Student: The target is the glutamine transport ATP-binding protein GlnQ.
Target sequence: MIEIRGVTKEYGNGVLGLNDVNLTIRDGEFVAIIGPSGAGKSTLLRSINRLNDITGGDIMIDGQSITKASRRQLRAMRCSIGMIFQQFNLVGNSTVQKNVLSGRLGRYGTLKSLLGLFPESDYQLIDDALKTVGLADKAQTRSDQLSGGQQQRVAIARTRVQQARIVLADEPVASLDPVTSETILTDLKRMNQDDGTTVLISIHSVGFAKKYADRIIGMRRGTVVFDGTPAQLTDDMFRHIYEGDDAGKTGERS
Starting binder sequence: MSEAERKLLEELIKALDSKGLKVKDWEDEENLWFNLESGSTVVVAHEYLAIYAQADIGGELSEEVVLEVDGKKVVAVIQFETEEDYEKFKRN

Folding the sequences together gives this model.
Amino acid sequence: MIEIRGVTKEYGNGVLGLNDVNLTIRDGEFVAIIGPSGAGKSTLLRSINRLNDITGGDIMIDGQSITKASRRQLRAMRCSIGMIFQQFNLVGNSTVQKNVLSGRLGRYGTLKSLLGLFPESDYQLIDDALKTVGLADKAQTRSDQLSGGQQQRVAIARTRVQQARIVLADEPVASLDPVTSETILTDLKRMNQDDGTTVLISIHSVGFAKKYADRIIGMRRGTVVFDGTPAQLTDDMFRHIYEGDDAGKTGERS
Amino acid sequence: MSEAERKLLEELIKALDSKGLKVKDWEDEENLWFNLESGSTVVVAHEYLAIYAQADIGGELSEEVVLEVDGKKVVAVIQFETEEDYEKFKRN
Repeated sequence: MIEIRGVTKEYGNGVLGLNDVNLTIRDGEFVAIIGPSGAGKSTLLRSINRLNDITGGDIMIDGQSITKASRRQLRAMRCSIGMIFQQFNLVGNSTVQKNVLSGRLGRYGTLKSLLGLFPESDYQLIDDALKTVGLADKAQTRSDQLSGGQQQRVAIARTRVQQARIVLADEPVASLDPVTSETILTDLKRMNQDDGTTVLISIHSVGFAKKYADRIIGMRRGTVVFDGTPAQLTDDMFRHIYEGDDAGKTGERS
Repeated sequence: MSEAERKLLEELIKALDSKGLKVKDWEDEENLWFNLESGSTVVVAHEYLAIYAQADIGGELSEEVVLEVDGKKVVAVIQFETEEDYEKFKRN
């Protein structure tokens, strides 16, 4: 369970990336975050994994504060948190297999990991994960030789072999065509439904958010302005989240 | 612990000791932690973990080390708790 308690993120210029955000995400939810550019979607996702430091409030994961975690505690907590990045975050000159294997690093002592001493069951897990995302024949291919959609599926496979309880996906389909986007979102939904993985994903497309998510969080100017089911997201609520054309006023301060 | 693991551990300890960073004890749990005789700590991680997790390791006060164990190259990222220890390690 993820608890976001009065979370504020203020940047050095006084701009509030997040402003008193309060949310609870229960285990096994598939939650989509929508909103305009600069609404705080990426800031919130990155703050949950403590890739950004918040300036106020607290973030609890399974009753433990990630905000206050020591370096040792943070490393242990991150073993249960998978990240899917807009830019894939793969080692491009390494094979697909090696990139997916990196999801297992948190499970072993570092001496074994550095020596590549992984059990055969891990390689079977990698093979199965690659089969699930349709990349079984690419295990020995360099990751930089893949399309963007294929690289994102490698990142999903990595998260699946990690057996993360929570997956945070920051605009995972923003640069992909609609058909590839549906493949990626289907793979994420499969993890949620089959493994009970909690998924928190930022999406630009309201159509995709309504199709895949159990719950939609609408953000605007660093605040939560909608929290409900896809059916509860009316055209009026959608317009409120995005407020039509805000032309020429990007980054306006409150 | 395997013989290769022991050799790698010894090479890491030797690399630290050669720079005046004497290891008091160690533990290999969620990370490889060295407790120095000075009272500070050093963390060792796999390079892919620093990339994937965007973890604390591989950022400030970090150094990539290439070691050889049984004819194979091993790449590790070492993060220091203090700037003093980091500077000692970087010196020739």
Both the structures and the binding changes discussed here are computed, the changes coming from how a structure prediction model scores each variant's interface; nothing has been measured. The first design has one substitution, Gln79→Phe, on strand 5 of the binder. What happens?

Tutor: It underperforms the starting design in silico by a wide margin, so the starting design stays as the baseline. There, the binder's Gln79 hydrogen-bonds to target Arg71. With Phe79, the model no longer settles on a docked arrangement it trusts, so no new contacts can be read. A likely reason is polarity: phenylalanine's side chain cannot form the hydrogen bond that glutamine offers the arginine.

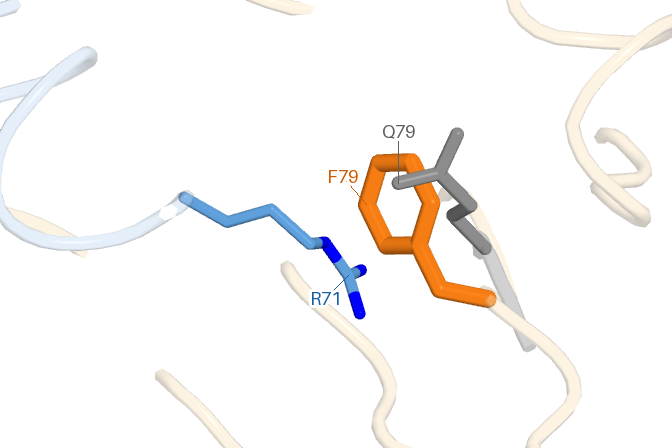
Close-up of Gln79→Phe, the variant laid onto the earlier design's pose, with the old side chain in gray, the new one in orange and target Arg71 in blue. In every panel, a dashed line is a polar contact in that particular model; only those that persist from model to model count as bonds in the text.

Student: The next design changes two loop residues of the binder, Asn31→Ala and Leu49→Glu. How does the pair do?

Tutor: The pair is predicted to bind much worse, and the baseline is unchanged. Before the change, binder Asn31 hydrogen-bonds to target Arg75 and rests against it, while binder Leu49 packs against target Arg75 and Leu105. Afterwards the predicted docking is too uncertain to interpret. Alanine cannot replace asparagine's hydrogen bond, and glutamate is a poor match for Leu105, so either could plausibly hurt. Because they were changed together, the loss can't be assigned to one of them.

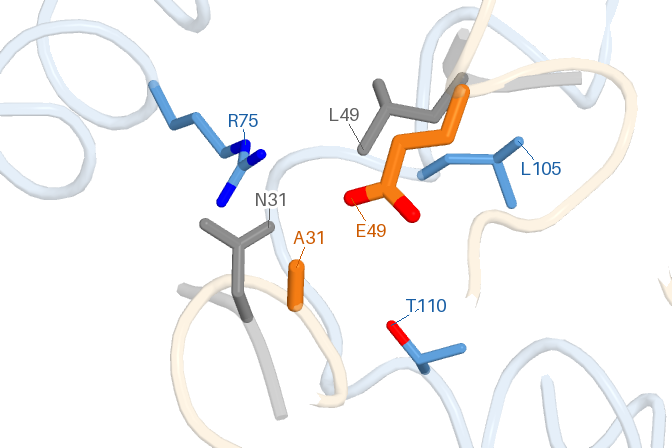
Close-up of Asn31→Ala and Leu49→Glu, with target Arg75, Leu105 and Thr110.

Student: Now three at once: Leu9→Ala on helix 1, Val44→Gln on strand 3 and Gln54→Val on helix 2.

Tutor: Binding is predicted to be impaired severely, so the baseline holds. In it, binder Leu9 packs on target Leu111, Val44 only grazes Thr110 and Leu114, and Gln54 lies against Leu51 and Phe85. The triple variant gives no docking the model is sure of. Trimming Leu9 to alanine probably removes some greasy surface facing Leu111, but no variant separates the three, and the contacts give no clear objection to valine at 54.

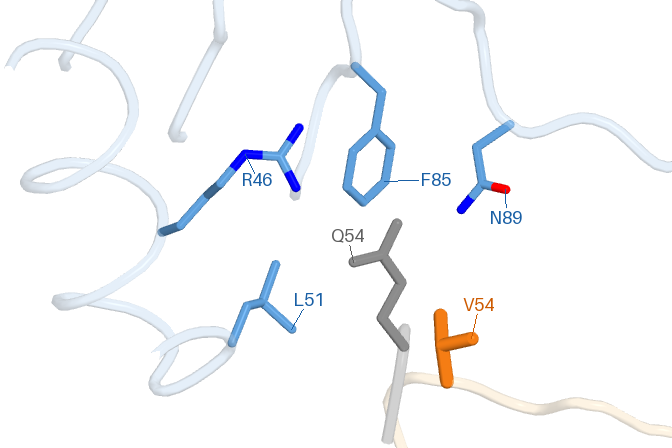
Close-up of Gln54→Val, the variant laid onto the earlier design's pose, with target Arg46, Leu51, Phe85 and Asn89.

Student: Two more loop residues change in the next design: Ala45→Leu and Tyr48→Trp. What do they do?

Tutor: Essentially nothing overall: the design is predicted to bind about as well as the baseline, which is kept. Leu45 now packs on target Arg75, where Ala45 made only slight contact. Trp48 still lies against target Val91, Ser94, Lys98 and Ser102, but the hydrogen bond that Tyr48 made to Ser94 is gone. Nearby, binder Glu30 gives up its packing on Arg75 and Leu49 its packing on Leu105, while Val44 gains a hydrogen bond from its backbone to Thr110 and Asp56 comes to rest on Leu51. The gains and losses may simply offset each other.

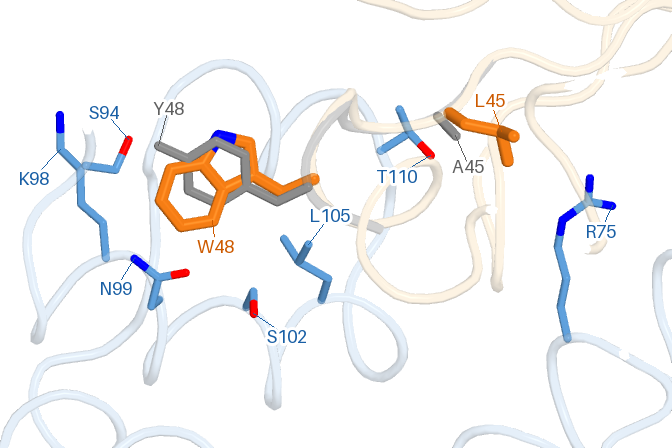
Close-up of Ala45→Leu and Tyr48→Trp, with target Arg75, Ser94, Lys98, Asn99, Ser102, Leu105 and Thr110.

Student: What about Glu30→Tyr in a loop, Ile51→Glu on helix 2 and Gly58→Asn, all in one design?

Tutor: This one outperforms the baseline in silico, so all three substitutions are carried forward. Glu30 had packed on target Arg75 and hydrogen-bonded to it through its backbone; Tyr30 packs on both Arg75 and Arg78. Ile51 had only a backbone hydrogen bond to target Asn89, whereas Glu51 forms a salt bridge with Arg46. Residue 58 has no steady target contact either way. The whole pose also shifts: binder Glu29 gains a salt bridge with Arg72, and Tyr52 leaves Arg158 and Gln162. An aromatic ring and a negative charge both suit an arginine-rich surface, which may explain the gain, though the three substitutions are not separated.

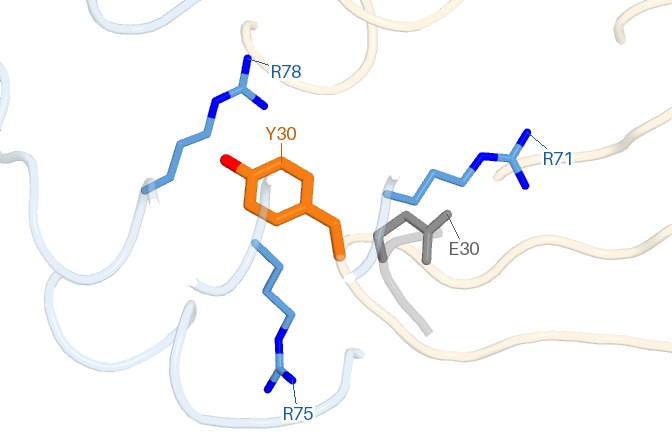
Close-up of Glu30→Tyr, the old binder laid onto the new pose, with target Arg71, Arg75 and Arg78.

Student: From that new baseline, a single substitution on helix 2: Ala55→Ser. Does so small a change matter?

Tutor: It does in the prediction: the serine variant is expected to bind worse, and it is not kept. Both alanine and serine pack on target Leu51, so the contacts themselves show no loss. One possible reason is that serine places a polar hydroxyl beside a purely hydrophobic leucine.

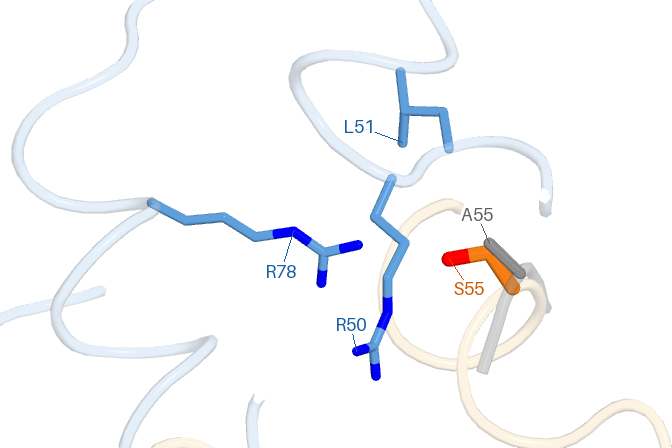
Close-up of Ala55→Ser, with target Arg50, Leu51 and Arg78.

Student: Next, Glu5→Trp on helix 1 together with Asn31→Ser in the loop.

Tutor: The combination is predicted to impair binding, leaving the baseline as it was. Binder Glu5 packs on target Leu111, Lys112 and Leu115; Trp5 keeps the last two and loses Leu111. Residue 31 touches Thr110 only lightly, as asparagine or as serine. New contacts appear elsewhere, with Ala4 on Leu115, Glu51 on Phe85 and Val74 on Leu114, yet they don't make up for the loss. Giving up a negative charge near Lys112 could be part of it, but Asn31→Ser can't be ruled out as a contributor.

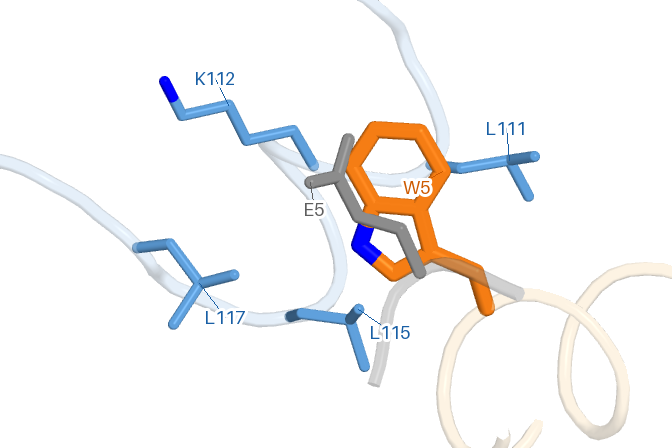
Close-up of Glu5→Trp, with target Leu111, Lys112, Leu115 and Leu117.

Student: His46→Phe, alone, in a loop of the binder. The neighbors include leucines, so how does phenylalanine fare?

Tutor: Much worse than the baseline, by prediction, so His46 stays. The histidine packs on target Leu105, Ser113 and Leu114. With phenylalanine, the model loses confidence in how the two proteins dock. Hydrophobicity alone would suggest that Phe46 suits the two leucines, so the listed contacts don't explain the size of this drop.

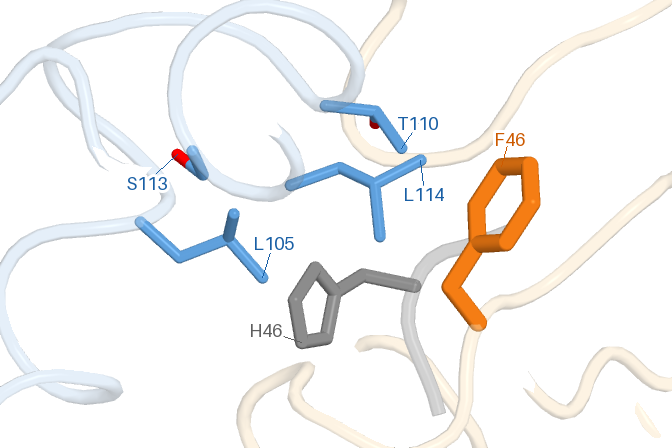
Close-up of His46→Phe, with target Leu105, Thr110, Ser113 and Leu114.

Student: Another design revisits position 5, with Glu5→Met, and adds Glu27→Val on strand 1 and Asn31→Ser.

Tutor: It underperforms in silico, and the baseline stands. Met5 still packs on target Leu111 and Leu115 but no longer on Lys112. Glu27 had only slight contact with Arg71, and Val27 has none that lasts. The pose moves too: binder Asp28 loses its packing on Gly109 and Thr110 and its hydrogen bond to the backbone of Leu111. In return, Tyr30 gains a backbone hydrogen bond to Arg75, and Val69 and Val74 pack on Leu115 and Leu114. Two negative charges disappear near a positively charged surface, a plausible cost, but the three substitutions can't be told apart.

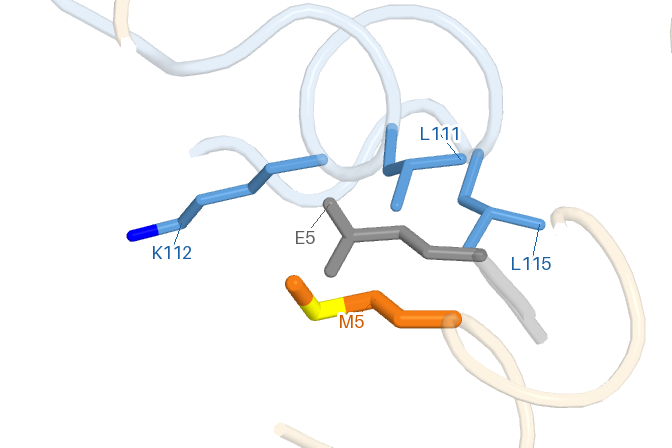
Close-up of Glu5→Met, with target Leu111, Lys112 and Leu115.

Student: Now two helix positions: Leu8→Phe on helix 1 and Asp56→Glu on helix 2.

Tutor: Predicted binding gets worse, so neither is adopted. Leu8 packs on target Leu111, Leu114 and Leu115, and Phe8 keeps only the last two. Asp56 has a salt bridge with Arg78; Glu56 keeps it and adds one with Arg50. Val74 also gains packing on Leu114. So the extra charge pairing doesn't bring a net gain here. The bulkier phenylalanine may fit less well among the leucines, though the pair was never split.

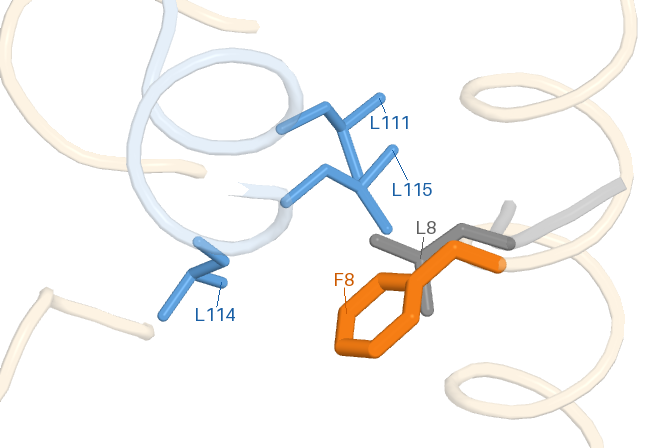
Close-up of Leu8→Phe, with target Leu111, Leu114 and Leu115.

Student: Ala4→Leu on helix 1 and Tyr48→Gly in the loop come next. Doesn't glycine give up a whole side chain?

Tutor: Yes, and yet the design is predicted to bind better than the baseline, so both substitutions are carried forward. Tyr48 had packed on target Val91, Lys98, Asn99, Ser102 and Leu105 and hydrogen-bonded to Ser94. Gly48 makes only faint contact with Val91, Ser102 and Leu105. Leu4 touches Leu115 as lightly as Ala4 did, and Glu51 now also packs on Phe85. These contacts don't account for the improvement, and nothing shows which substitution is responsible.

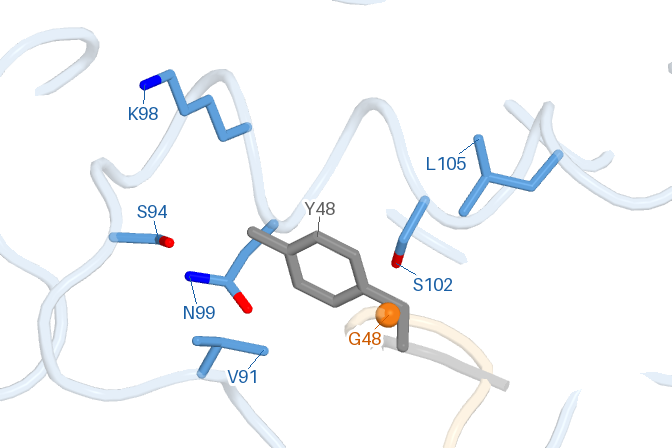
Close-up of Tyr48→Gly, with target Val91, Ser94, Lys98, Asn99, Ser102 and Leu105.

Student: Back to helix 2, this time with Asp56→Met by itself.

Tutor: Methionine is predicted to impair binding here, and the aspartate is retained. Asp56 forms a salt bridge with target Arg78; Met56 has no steady contact with the target. Binder Glu51 also loses its salt bridge with Arg46, its packing on Phe85 and its hydrogen bond to Asn89, while Ala76 gains packing on Leu114. The simplest inference is about charge: an uncharged methionine cannot pair with Arg78.

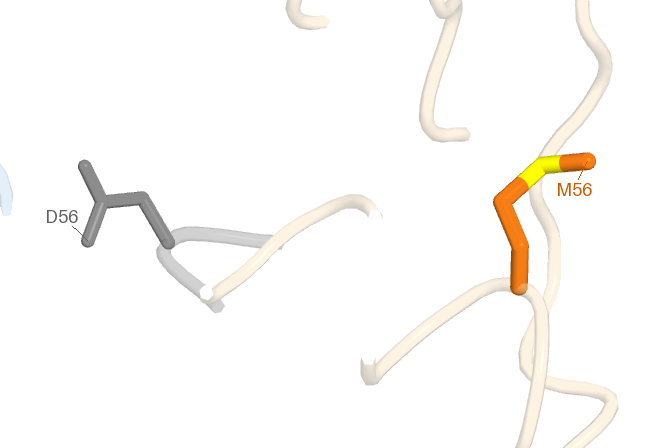
Close-up of Asp56→Met, the old binder laid onto the new pose, with no target residue close enough to be drawn.

Student: Leu49→Glu appeared earlier alongside another substitution. What does it do alone in this baseline?

Tutor: Very little: predicted binding is about level with the baseline, which is kept. Leucine and glutamate both pack on target Leu105, and the one listed loss is a backbone hydrogen bond from binder Tyr30 to Thr110. Perhaps the carbon chain of glutamate covers Leu105 well enough to stand in for leucine.

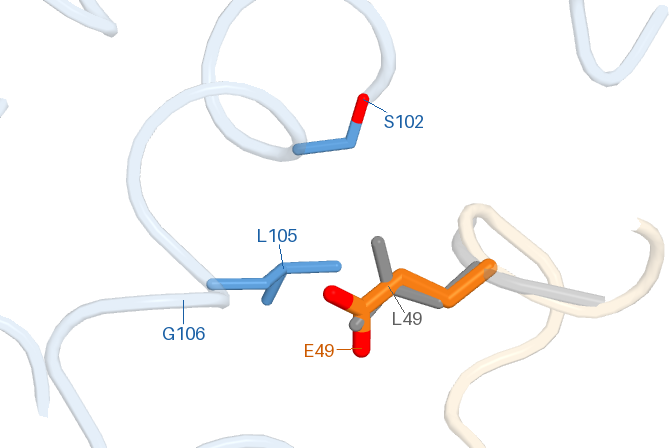
Close-up of Leu49→Glu, with target Ser102, Leu105 and Gly106.

Student: The next substitution keeps the charge but shortens the side chain: Glu27→Asp on strand 1.

Tutor: Aspartate is predicted to improve binding, so it joins the baseline. Both residues form a salt bridge with target Arg71. Around it, binder Asp28 gains a hydrogen bond to Thr110, Glu29 a backbone hydrogen bond to Arg75, and Tyr30 packing on Arg71. Tyr30 loses its backbone hydrogen bond to Thr110, and Tyr52 its hydrogen bond to Asn49. The shorter side chain may let the adjoining loop sit more favorably while still pairing with Arg71.

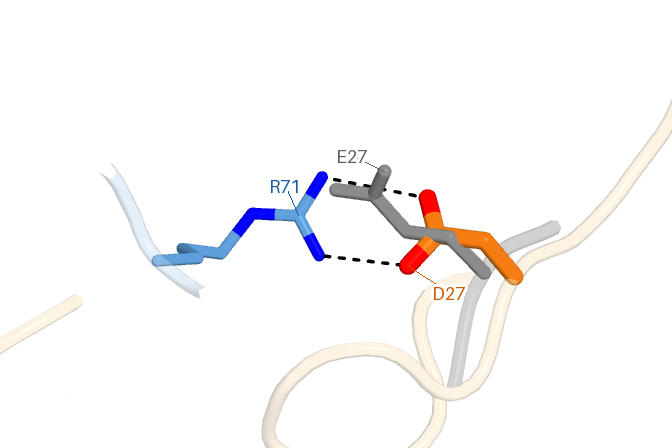
Close-up of Glu27→Asp, with target Arg71.

Student: Three together now: Trp33→Tyr on strand 2, Val43→Leu on strand 3 and Ala55→Ser on helix 2.

Tutor: The trio is predicted to bind far worse, and the baseline remains. Oddly, the substituted residues keep their own contacts: position 33 still packs on target Arg71, position 55 still packs on Leu51, and position 43 has no steady contact before or after. The losses are nearby, where Tyr30 leaves Leu74 and Arg78 and Glu51 drops its hydrogen bond to Asn89; Tyr52 gains one to Asn49. Ala55→Ser alone also scored worse in an earlier baseline, so it may contribute, but this design can't show how much.

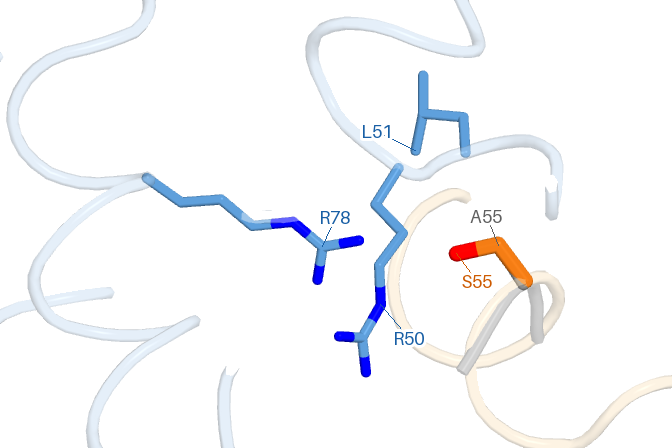
Close-up of Ala55→Ser, with target Arg50, Leu51 and Arg78.

Student: And Trp33→Tyr on its own?

Tutor: It too is predicted to bind worse than the baseline, though the drop is smaller than for the trio, so Trp33 stays. Tyrosine still packs on target Arg71, and no other contact change is listed. A smaller aromatic surface against the arginine is a reasonable guess at the cause. The rest of the trio's loss presumably comes from Val43→Leu, Ala55→Ser or the combination.

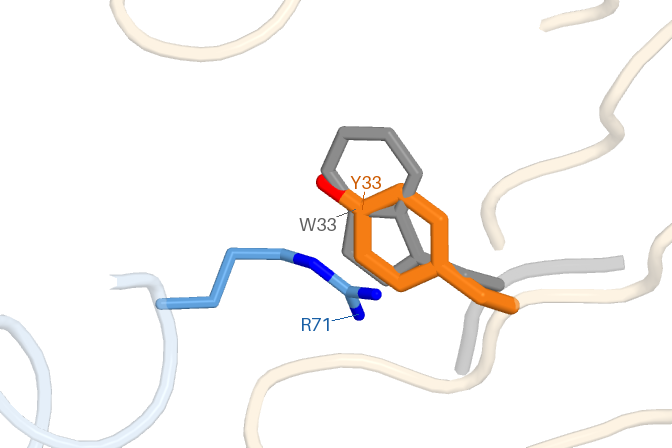
Close-up of Trp33→Tyr, with target Arg71.

Student: With Asp27 now in the baseline, Leu49→Glu is tried again. Is the answer the same?

Tutor: No, this time it underperforms in silico, and Leu49 is kept. Glu49 still packs on target Leu105 and even gains a salt bridge with Arg75. The neighboring loop rearranges, however: Asp28 loses its hydrogen bond to Thr110, Glu29 its backbone hydrogen bond to Arg75, and Tyr30 its packing on Leu74. Glu29 does pack on Arg72, and Tyr30 and Asn31 pick up hydrogen bonds to Arg75, Tyr30 through its backbone. The new charge may be drawing Arg75 away from an arrangement that already worked.

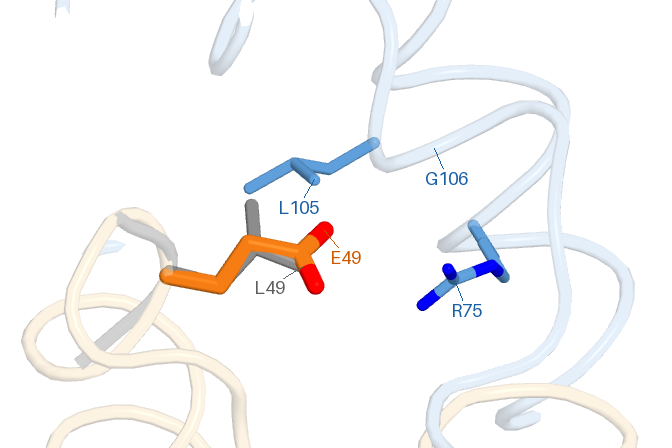
Close-up of Leu49→Glu, with target Arg75, Leu105 and Gly106.

Student: Which design is the overall best, then?

Tutor: The one carrying Ala4→Leu, Glu27→Asp, Glu30→Tyr, Tyr48→Gly, Ile51→Glu and Gly58→Asn. It is predicted to bind far better than the starting design, with an interface the model is confident in.
Final binder sequence: MSELERKLLEELIKALDSKGLKVKDWDDEYNLWFNLESGSTVVVAHEGLAEYAQADINGELSEEVVLEVDGKKVVAVIQFETEEDYEKFKRN

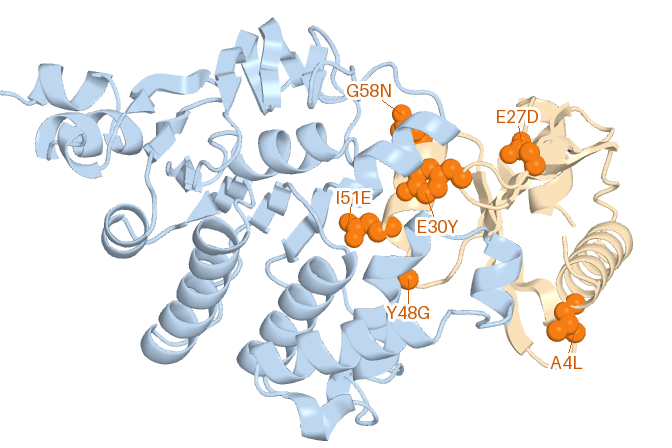
The whole final complex, with the target in pale blue, the binder in pale orange and the side chains that differ from the start as orange spheres.

Student: What does this target want from a binder?

Tutor: The predictions favor two kinds of chemistry. Facing the target's arginines, they favor negative charge and aromatic surface. Asp27 pairs with Arg71, Asp56 with Arg78 and Glu51 with Arg46, while Trp33 and Tyr30 pack on arginines. The support is firmest for Asp27, Asp56 and Trp33, which were tested alone; Tyr30 and Glu51 arrived together. Gln79 is best left polar, since phenylalanine there is predicted to be very costly.

Facing target Leu111, Leu114 and Leu115, the design uses Leu8 and Leu9 on helix 1. Replacing either came with worse predictions, but always alongside other substitutions. Glu5, at the edge of this patch, is also worth keeping, with the caution that both of its replacements came with Asn31→Ser.

Some positions call for restraint. Ala55 should stay small and nonpolar against Leu51, and His46 should not become phenylalanine, even though the reason is unclear. Leu49 is the safer choice beside Leu105, because glutamate ranges from neutral to harmful depending on its surroundings. Gly48 belongs to an improved pair, which warns against assuming that more contact always means better predicted binding. Above all, an added salt bridge is no guarantee: what counts is whether the surrounding contacts survive it.